Nanobody variants against a resolvase-like protein from Kribbella

The target was a resolvase-like protein from Kribbella: MHVPATPALGFVSMSFVRNTGELLAIRRQLKAFATEHRLQITKVYVEEPGPPSAAFDLLESLLESDGQPLVVPTLHHLAAIGHPLKIRDHLRRCTHEVLIATMPAERTC

The starting binder was this nanobody, numbered sequentially along its chain: QLQLVESGGGLVQAGGSMRLSCAASKNSSQMLLGWHRQAPGKQRELVAKIDRGGIQMADSVKGRFTISRDNTKNTVYLQMNSLKVEDTAVYYCAAFFPLIPVGRWGQGTQVTVSS

A model of the two together, with the target as the first chain:
Amino acid sequence: MHVPATPALGFVSMSFVRNTGELLAIRRQLKAFATEHRLQITKVYVEEPGPPSAAFDLLESLLESDGQPLVVPTLHHLAAIGHPLKIRDHLRRCTHEVLIATMPAERTC
Amino acid sequence: QLQLVESGGGLVQAGGSMRLSCAASKNSSQMLLGWHRQAPGKQRELVAKIDRGGIQMADSVKGRFTISRDNTKNTVYLQMNSLKVEDTAVYYCAAFFPLIPVGRWGQGTQVTVSS
């Protein structure tokens, strides 16, 4: 039995990323989480330090979508948009779940 | 992606009038649209905004400026009358989603009011 993966969007704020290597690890983490949860992340928005740009593009795509979930490494990344808990709760009211891409504990040595 | 382009700025004598336009590249009818301005050495300040709930104008421009919206053209206008030298600034168009503090900004248009 096969169920098509649900489209999702990802978001990363570089304010919580130390370097390019960590960004690559985060991208792998998001992809692994999506695969395990039957999601297909169609785009990962990456916000650079400074005036918000990718955050607005994310919100435009997300809020125009039909209930697509948002996947983030931790809720702190939402600080690029506003207060993280308030933003999560607002998106949920707009039918968009906010999922945290936790690392599978059993796979690390 | 939503783009905002301002036009209509320039040089005008005090007491004169000028109309600014802000064209949105796609449907913006569900957004809060507005005008902000920034004079040299000052912080950006709200001038006027318009959404489904109505219009808000800064006290410094009430009675002199009017904001309006044409949803068929995805355009918002700022009519500026009785201009004063202190109205000199770069005027920015901005769009926000309701209840979200992140917005999209135009590149700005210079308005210079000479005495």

Every structure and outcome described here came from computation, and none was measured in an experiment.

The first mutant changed Phe97 to Trp and Pro98 to Asn in the binder's CDR3 loop. The outcome was a large predicted loss of binding relative to the start. Phe97 had rested against target Phe56, Leu59, Glu60 and Leu63, while Pro98 only grazed target His90. The mutant could not be placed reliably, perhaps because the larger ring did not fit or the loop needed proline's stiffness.

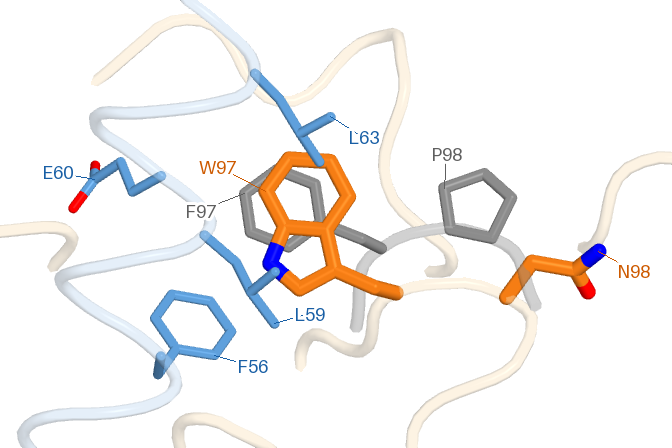
Phe97 to Trp and Pro98 to Asn, with old side chains gray, new ones orange, and target Phe56, Leu59, Glu60 and Leu63 blue. Here and below, any dashes link polar atoms that lie close in one sampled model; the text follows the consensus of the predictions, so the two can differ.

With Lys26 to Asp, Ile100 to Trp and Gly103 to Ile, modelled binding appeared greatly diminished, and no dependable complex emerged. Lys26 had formed salt bridges with target Glu60 and Glu64, which would probably repel an aspartate. Ile100 had touched target Leu59 and His90, and Gly103 had skimmed target Phe56, so crowding was also possible.

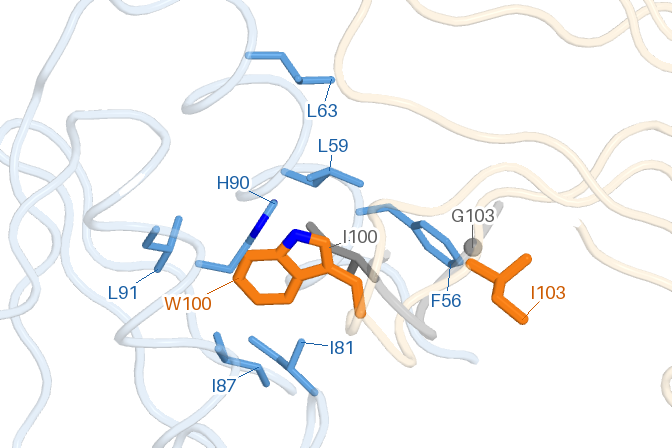
Ile100 to Trp and Gly103 to Ile, near target Phe56, Leu59 and His90.

Gln56 to Glu, Ile100 to Phe and Gly103 to Glu on the binder moved predicted binding up from the start. Phe100 kept isoleucine's contacts with target Leu59 and His90 and also reached Leu63, Ile87 and Leu91, suggesting that a ring filled this hydrophobic patch better. Binder Glu56 made no consistent contact, and Glu103 only brushed the target. In CDR1, Ser28 and Ser29 gained hydrogen bonds to target Glu64 as Lys26 lost its bridge there. Phe100 was the likeliest contributor, though it was not tested alone. All three changes were carried forward as the current lead.

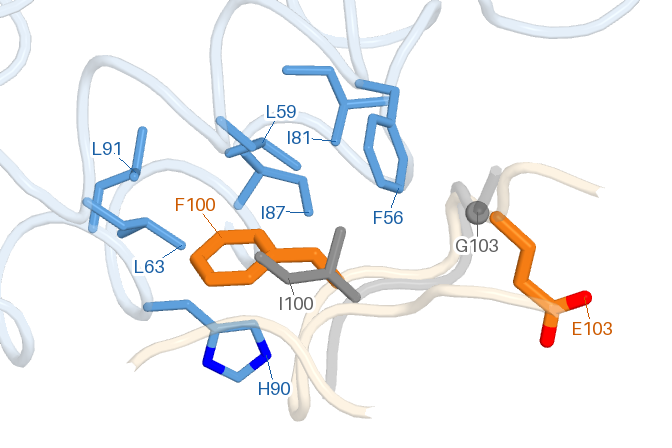
Ile100 to Phe and Gly103 to Glu, with target Phe56, Leu59, Leu63, Ile87, His90 and Leu91.

For Ala95 to Met, the model gave severely impaired binding compared with the current lead. The binder's small alanine had sat against target Phe56, and with methionine there was no trustworthy placement. There was probably too little room for a long side chain.

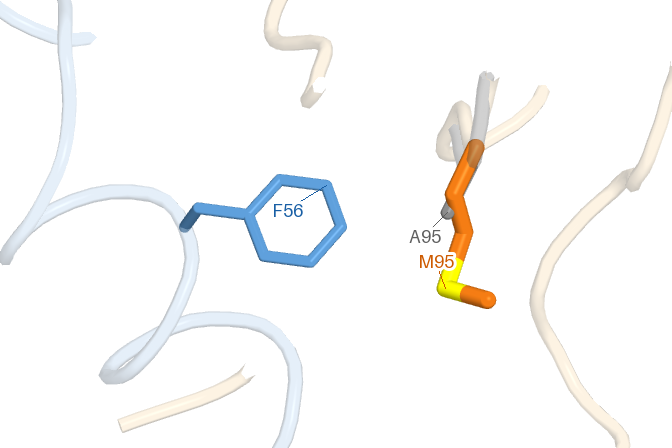
Ala95 to Met beside target Phe56.

The outcome of Ser28 to Asp with Phe96 to Trp was no real change in predicted binding. Asp28 replaced a hydrogen bond to target Glu64 with a nearby like charge, and binder Ser29 lost its bonds to that glutamate too. Either ring at binder position 96 only grazed target Phe56. The contacts did not explain why this was tolerated, and the current lead stayed.

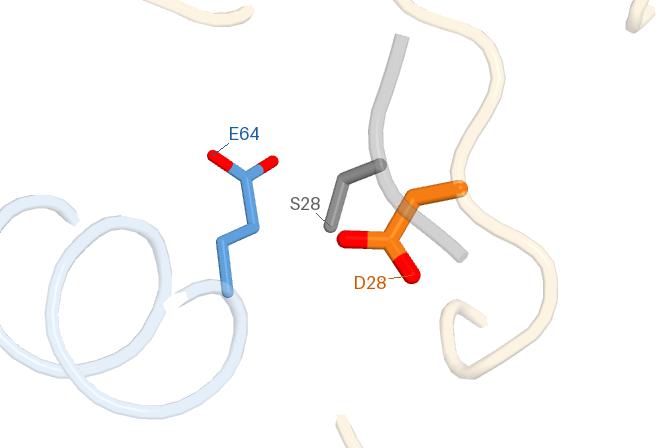
Ser28 to Asp beside target Glu64.

In the presence of Phe100 to Pro and Arg104 to Tyr, computed binding appeared far weaker, with no credible bound arrangement. Arg104 had hydrogen-bonded to target Ser53, leaned on Phe56 and formed a salt bridge with Asp57. Tyrosine could not supply that charge, while proline removed the aromatic ring from the hydrophobic patch and constrained the backbone. Either might have been enough.

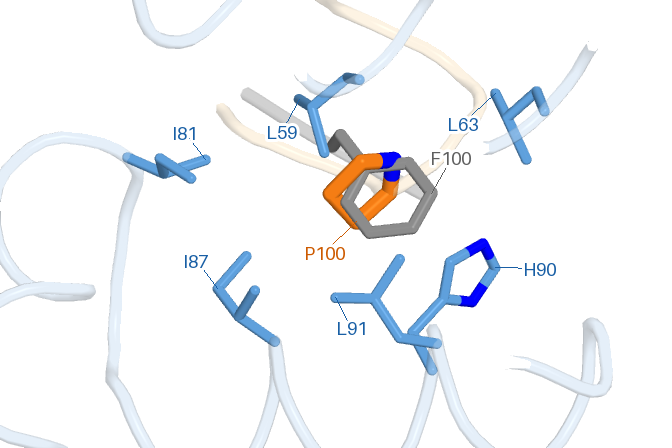
Phe100 to Pro among target Leu59, Leu63, Ile87, His90 and Leu91.

Phe100 to Met alone sent predicted binding far below the current lead, and the binder found no well-defined position. Methionine is hydrophobic, so that property was apparently insufficient for the patch around target Leu59, Ile87 and Leu91. Its flexible chain may have fitted less firmly than either the ring or the earlier branched isoleucine.

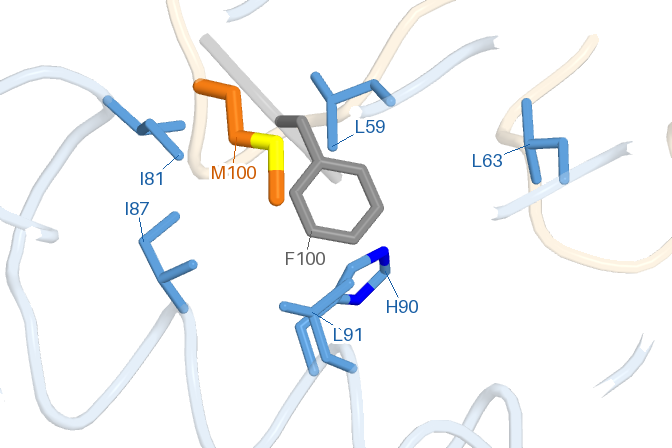
Phe100 to Met among target Leu59, Leu63, Ile87, His90 and Leu91.

For Phe97 to Tyr, Phe100 to Arg and Arg104 to Lys, the model returned greatly impaired binding and no reliable complex. Arginine at 100 would have brought a charge into a largely nonpolar patch, and Tyr97 a hydroxyl near the target's leucines. Lys104 kept its charge but perhaps could not reproduce arginine's bonds to target Ser53 and Asp57. These effects could not be separated.

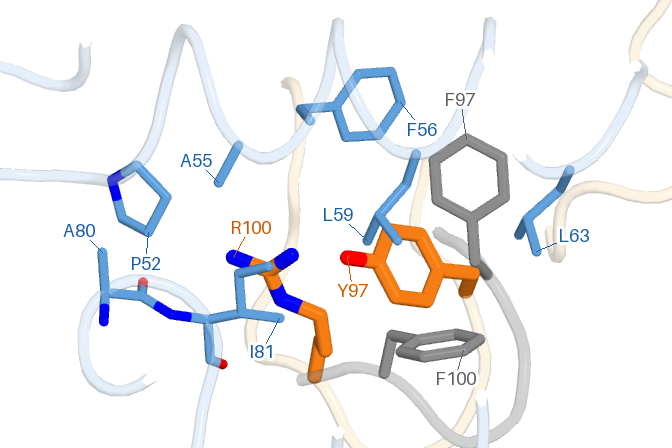
Phe100 to Arg and Phe97 to Tyr, overlaid on the earlier design's pose, with target Phe56, Leu59 and Leu63.

The outcome of Ala95 to Phe, Phe97 to Tyr and Val102 to Phe was a large loss of predicted binding, leaving the placement uncertain. Each original residue had touched target Phe56, and Val102 had also met target Pro52 and Ile81. Enlarging them together plausibly overfilled a snug region.

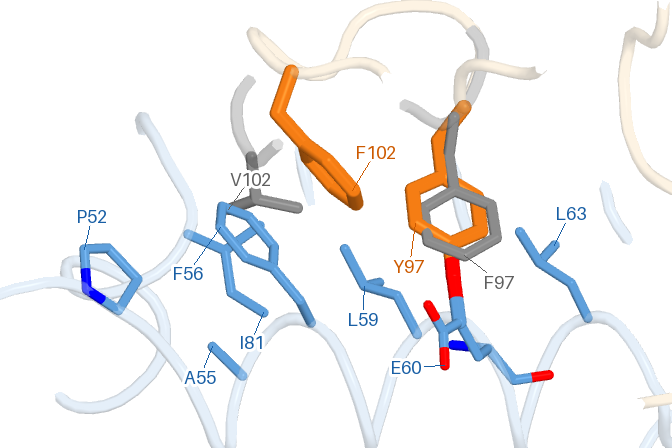
Phe97 to Tyr and Val102 to Phe, with target Pro52, Phe56, Leu59 and Ile81.

With Arg104 to Ala alone, modelled binding appeared sharply diminished. Alanine lost the salt bridge to target Asp57 and the hydrogen bonds to Ser53, and scarcely reached Phe56. Binder Lys26 switched from target Glu60 to Ser53 and Asp57, while CDR1 lost hydrogen bonds to target Glu64. That rearrangement evidently did not replace the arginine.

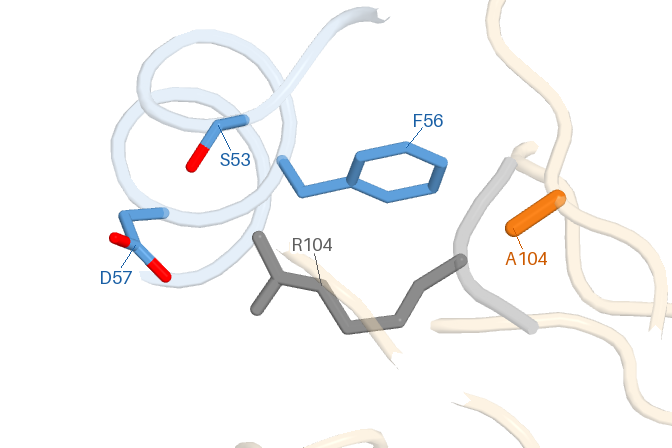
Arg104 to Ala, with target Ser53, Phe56 and Asp57.

Phe97 to Asn and Leu99 to Ser on the binder took predicted binding steeply down, and no convincing complex formed. Phe97 had covered the target helix from Phe56 to Leu63, and Leu99 had lain against target His90. Smaller polar side chains probably gave up too much of that nonpolar contact.

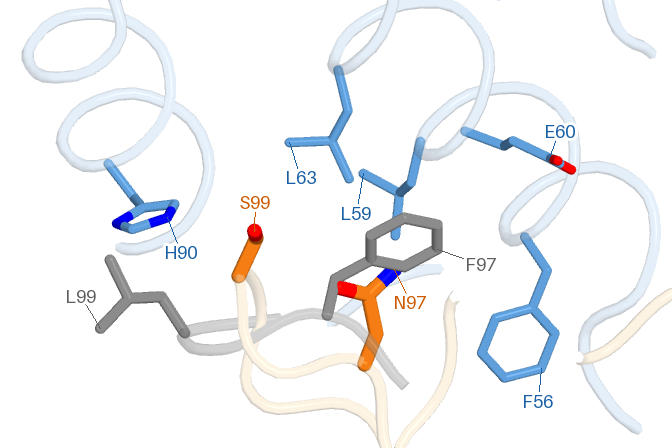
Phe97 to Asn and Leu99 to Ser, with target Phe56, Leu59, Leu63 and His90.

For Met31 to Arg, the model gave improved binding. This CDR1 position traded contact with target Phe56 for a salt bridge to target Glu60, while binder Lys26 lost its own bridge to that residue. Arginine at 31 may simply have been the better-placed partner for the acid. This mutant became the current lead.

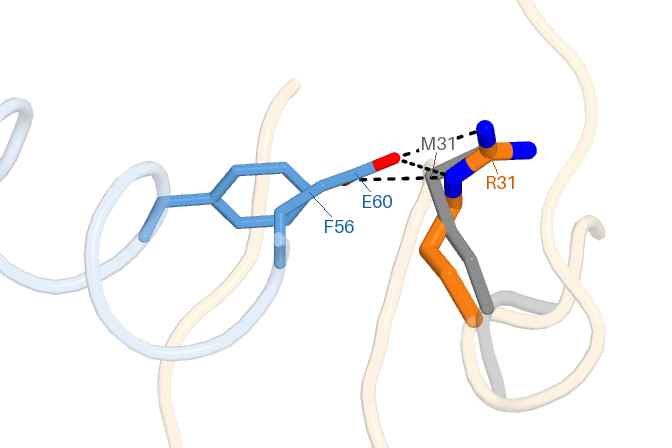
Met31 to Arg, with target Phe56 and Glu60.

The outcome of Lys26 to Gln with Leu32 to Tyr was a gain in predicted binding. Lys26 had by then been only marginally in touch with target Glu60, whereas glutamine hydrogen-bonded to it, and binder Ser28 settled against target Glu64. With Arg31 supplying the charge, a neutral donor may have suited position 26. Neither residue at binder position 32 made steady contact, although an indirect effect remained possible. Both changes joined the current lead.

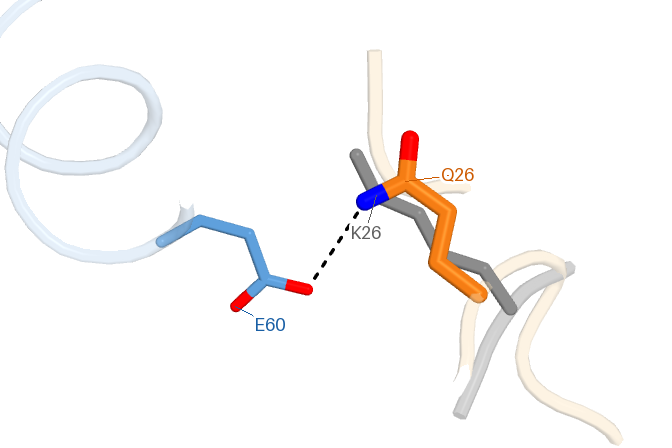
Lys26 to Gln beside target Glu60.

In the presence of Ser28 to Arg, Val102 to Tyr and Arg104 to Leu, computed binding appeared much diminished, with no dependable placement. Leucine could not keep the salt bridge to target Asp57, echoing the alanine at that position. Tyrosine may also have crowded target Pro52, Phe56 and Ile81, and Arg28 replaced a serine bonded to target Glu64.

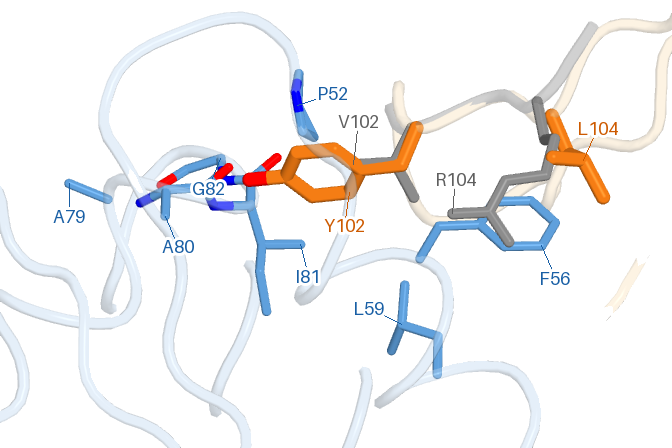
Val102 to Tyr and Arg104 to Leu, overlaid on the earlier design's pose, with target Pro52, Phe56 and Ile81.

Gln30 to Trp and Leu99 to Gln on the binder brought predicted binding below the current lead. Trp30 reached target Cys94 and bonded to the backbone of Leu63, but gave up a backbone bond to Glu64. Gln99 kept the backbone bond to target His90 without leucine's packing. Binder Ser29 also lost a bond to target Glu64, and Val102 left target Pro52. The new contacts apparently did not repay these losses.

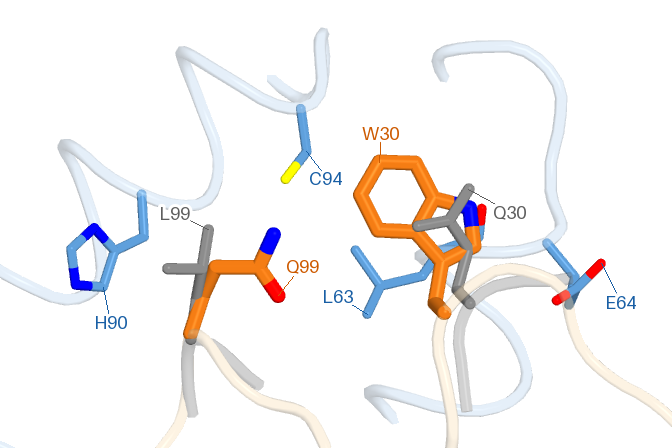
Gln30 to Trp and Leu99 to Gln, with target Leu63, Glu64, His90 and Cys94.

For Ala95 to Asp, Phe97 to Tyr and Phe100 to Glu, the model showed severely impaired binding and could not settle on a complex. Acids replaced residues that had met target Phe56 and the hydrophobic patch. Burying carboxylates is costly, and the target's nearby Asp57 and Glu60 may have added repulsion.

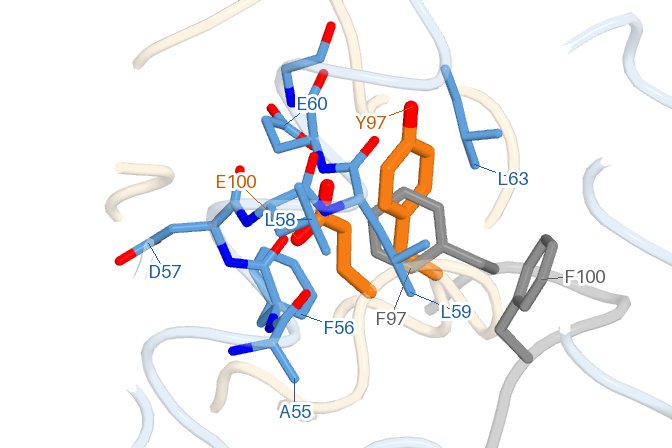
Phe100 to Glu and Phe97 to Tyr, overlaid on the earlier design's pose, with target Phe56, Asp57, Leu59 and Glu60.

The outcome of Gln26 to Arg, Ser28 to Val and Ser29 to Ile was a large predicted loss of binding. Arg26 made salt bridges to target Asp57 and Glu60, but both serines' hydrogen bonds to Glu64 vanished. Binder Gln30 also came away from target Leu63, and binder Leu99 from target His90. Added charge pairing seemingly could not offset this wider loosening.

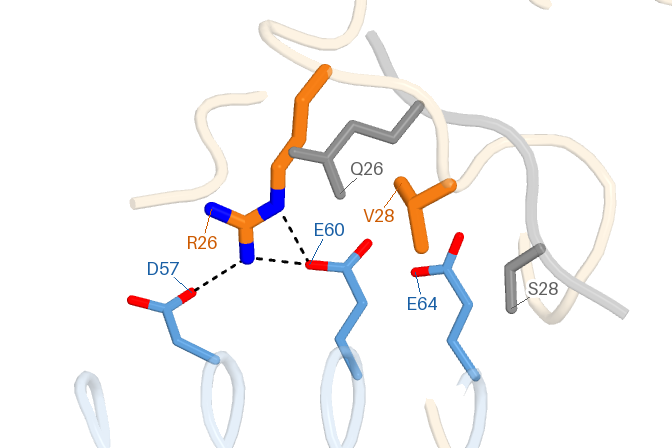
Gln26 to Arg and Ser28 to Val, with target Asp57, Glu60 and Glu64.

With Phe97 to Leu alone, modelled binding appeared greatly reduced. Leucine still touched target Phe56 and Leu59 but no longer reached Glu60 or Leu63, and binder Gln26 lost its hydrogen bond to Glu60. The position seemed to need the phenyl ring's full span along the helix.

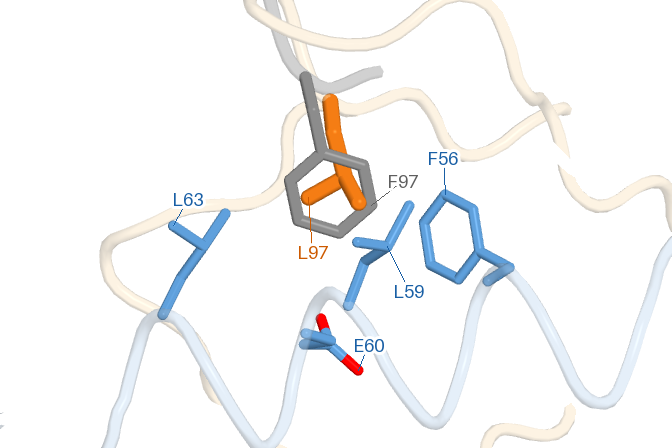
Phe97 to Leu, with target Phe56, Leu59, Glu60 and Leu63.

Phe100 to Tyr on the binder left predicted binding about level with the current lead, which was retained. Tyrosine preserved phenylalanine's contacts and added target Ile81, while binder Leu99 lost its backbone bond to target His90 and Ser28 eased away from target Glu64. The patch apparently accepted the hydroxyl without net benefit.

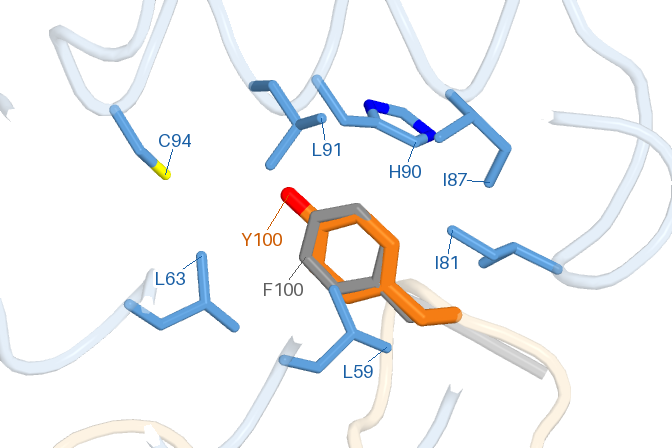
Phe100 to Tyr among target Leu59, Leu63, Ile81, Ile87, His90 and Leu91.

The best design overall therefore carried Lys26 to Gln, Met31 to Arg, Leu32 to Tyr, Gln56 to Glu, Ile100 to Phe and Gly103 to Glu. It was predicted to bind far better than the start, and this was its sequence: QLQLVESGGGLVQAGGSMRLSCAASQNSSQRYLGWHRQAPGKQRELVAKIDRGGIEMADSVKGRFTISRDNTKNTVYLQMNSLKVEDTAVYYCAAFFPLFPVERWGQGTQVTVSS

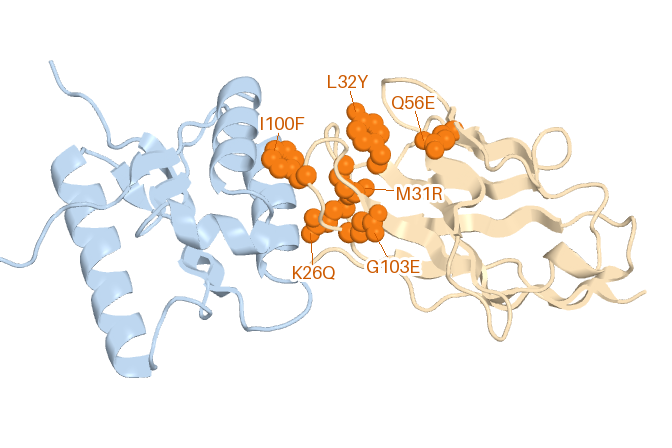
The whole final complex, with the target pale blue, the binder pale orange, and side chains differing from the start as orange spheres.

So what did this target want from a binder? The predictions favored a closely fitted hydrophobic CDR3, with Phe97 spanning target Phe56 to Leu63, and phenylalanine or tyrosine at 100 covering target Leu59, Leu63, Ile87, His90 and Leu91. They favored a small Ala95 against target Phe56, and Arg104 to engage target Ser53 and Asp57. Keeping binder Leu99 and Val102 also looked preferable, though these were only changed alongside other residues.

In CDR1, the predictions favored polar partners for the target's acids: Arg31 and probably Gln26 for Glu60, and serines at 28 and 29 for Glu64, although a mutant carrying Asp28 was tolerated. They argued most directly against methionine at binder positions 95 or 100, leucine at 97 and alanine at 104. Less directly, from combined changes, they discouraged charges in the hydrophobic center, extra bulk around target Phe56, and nonpolar replacements for the CDR1 serines.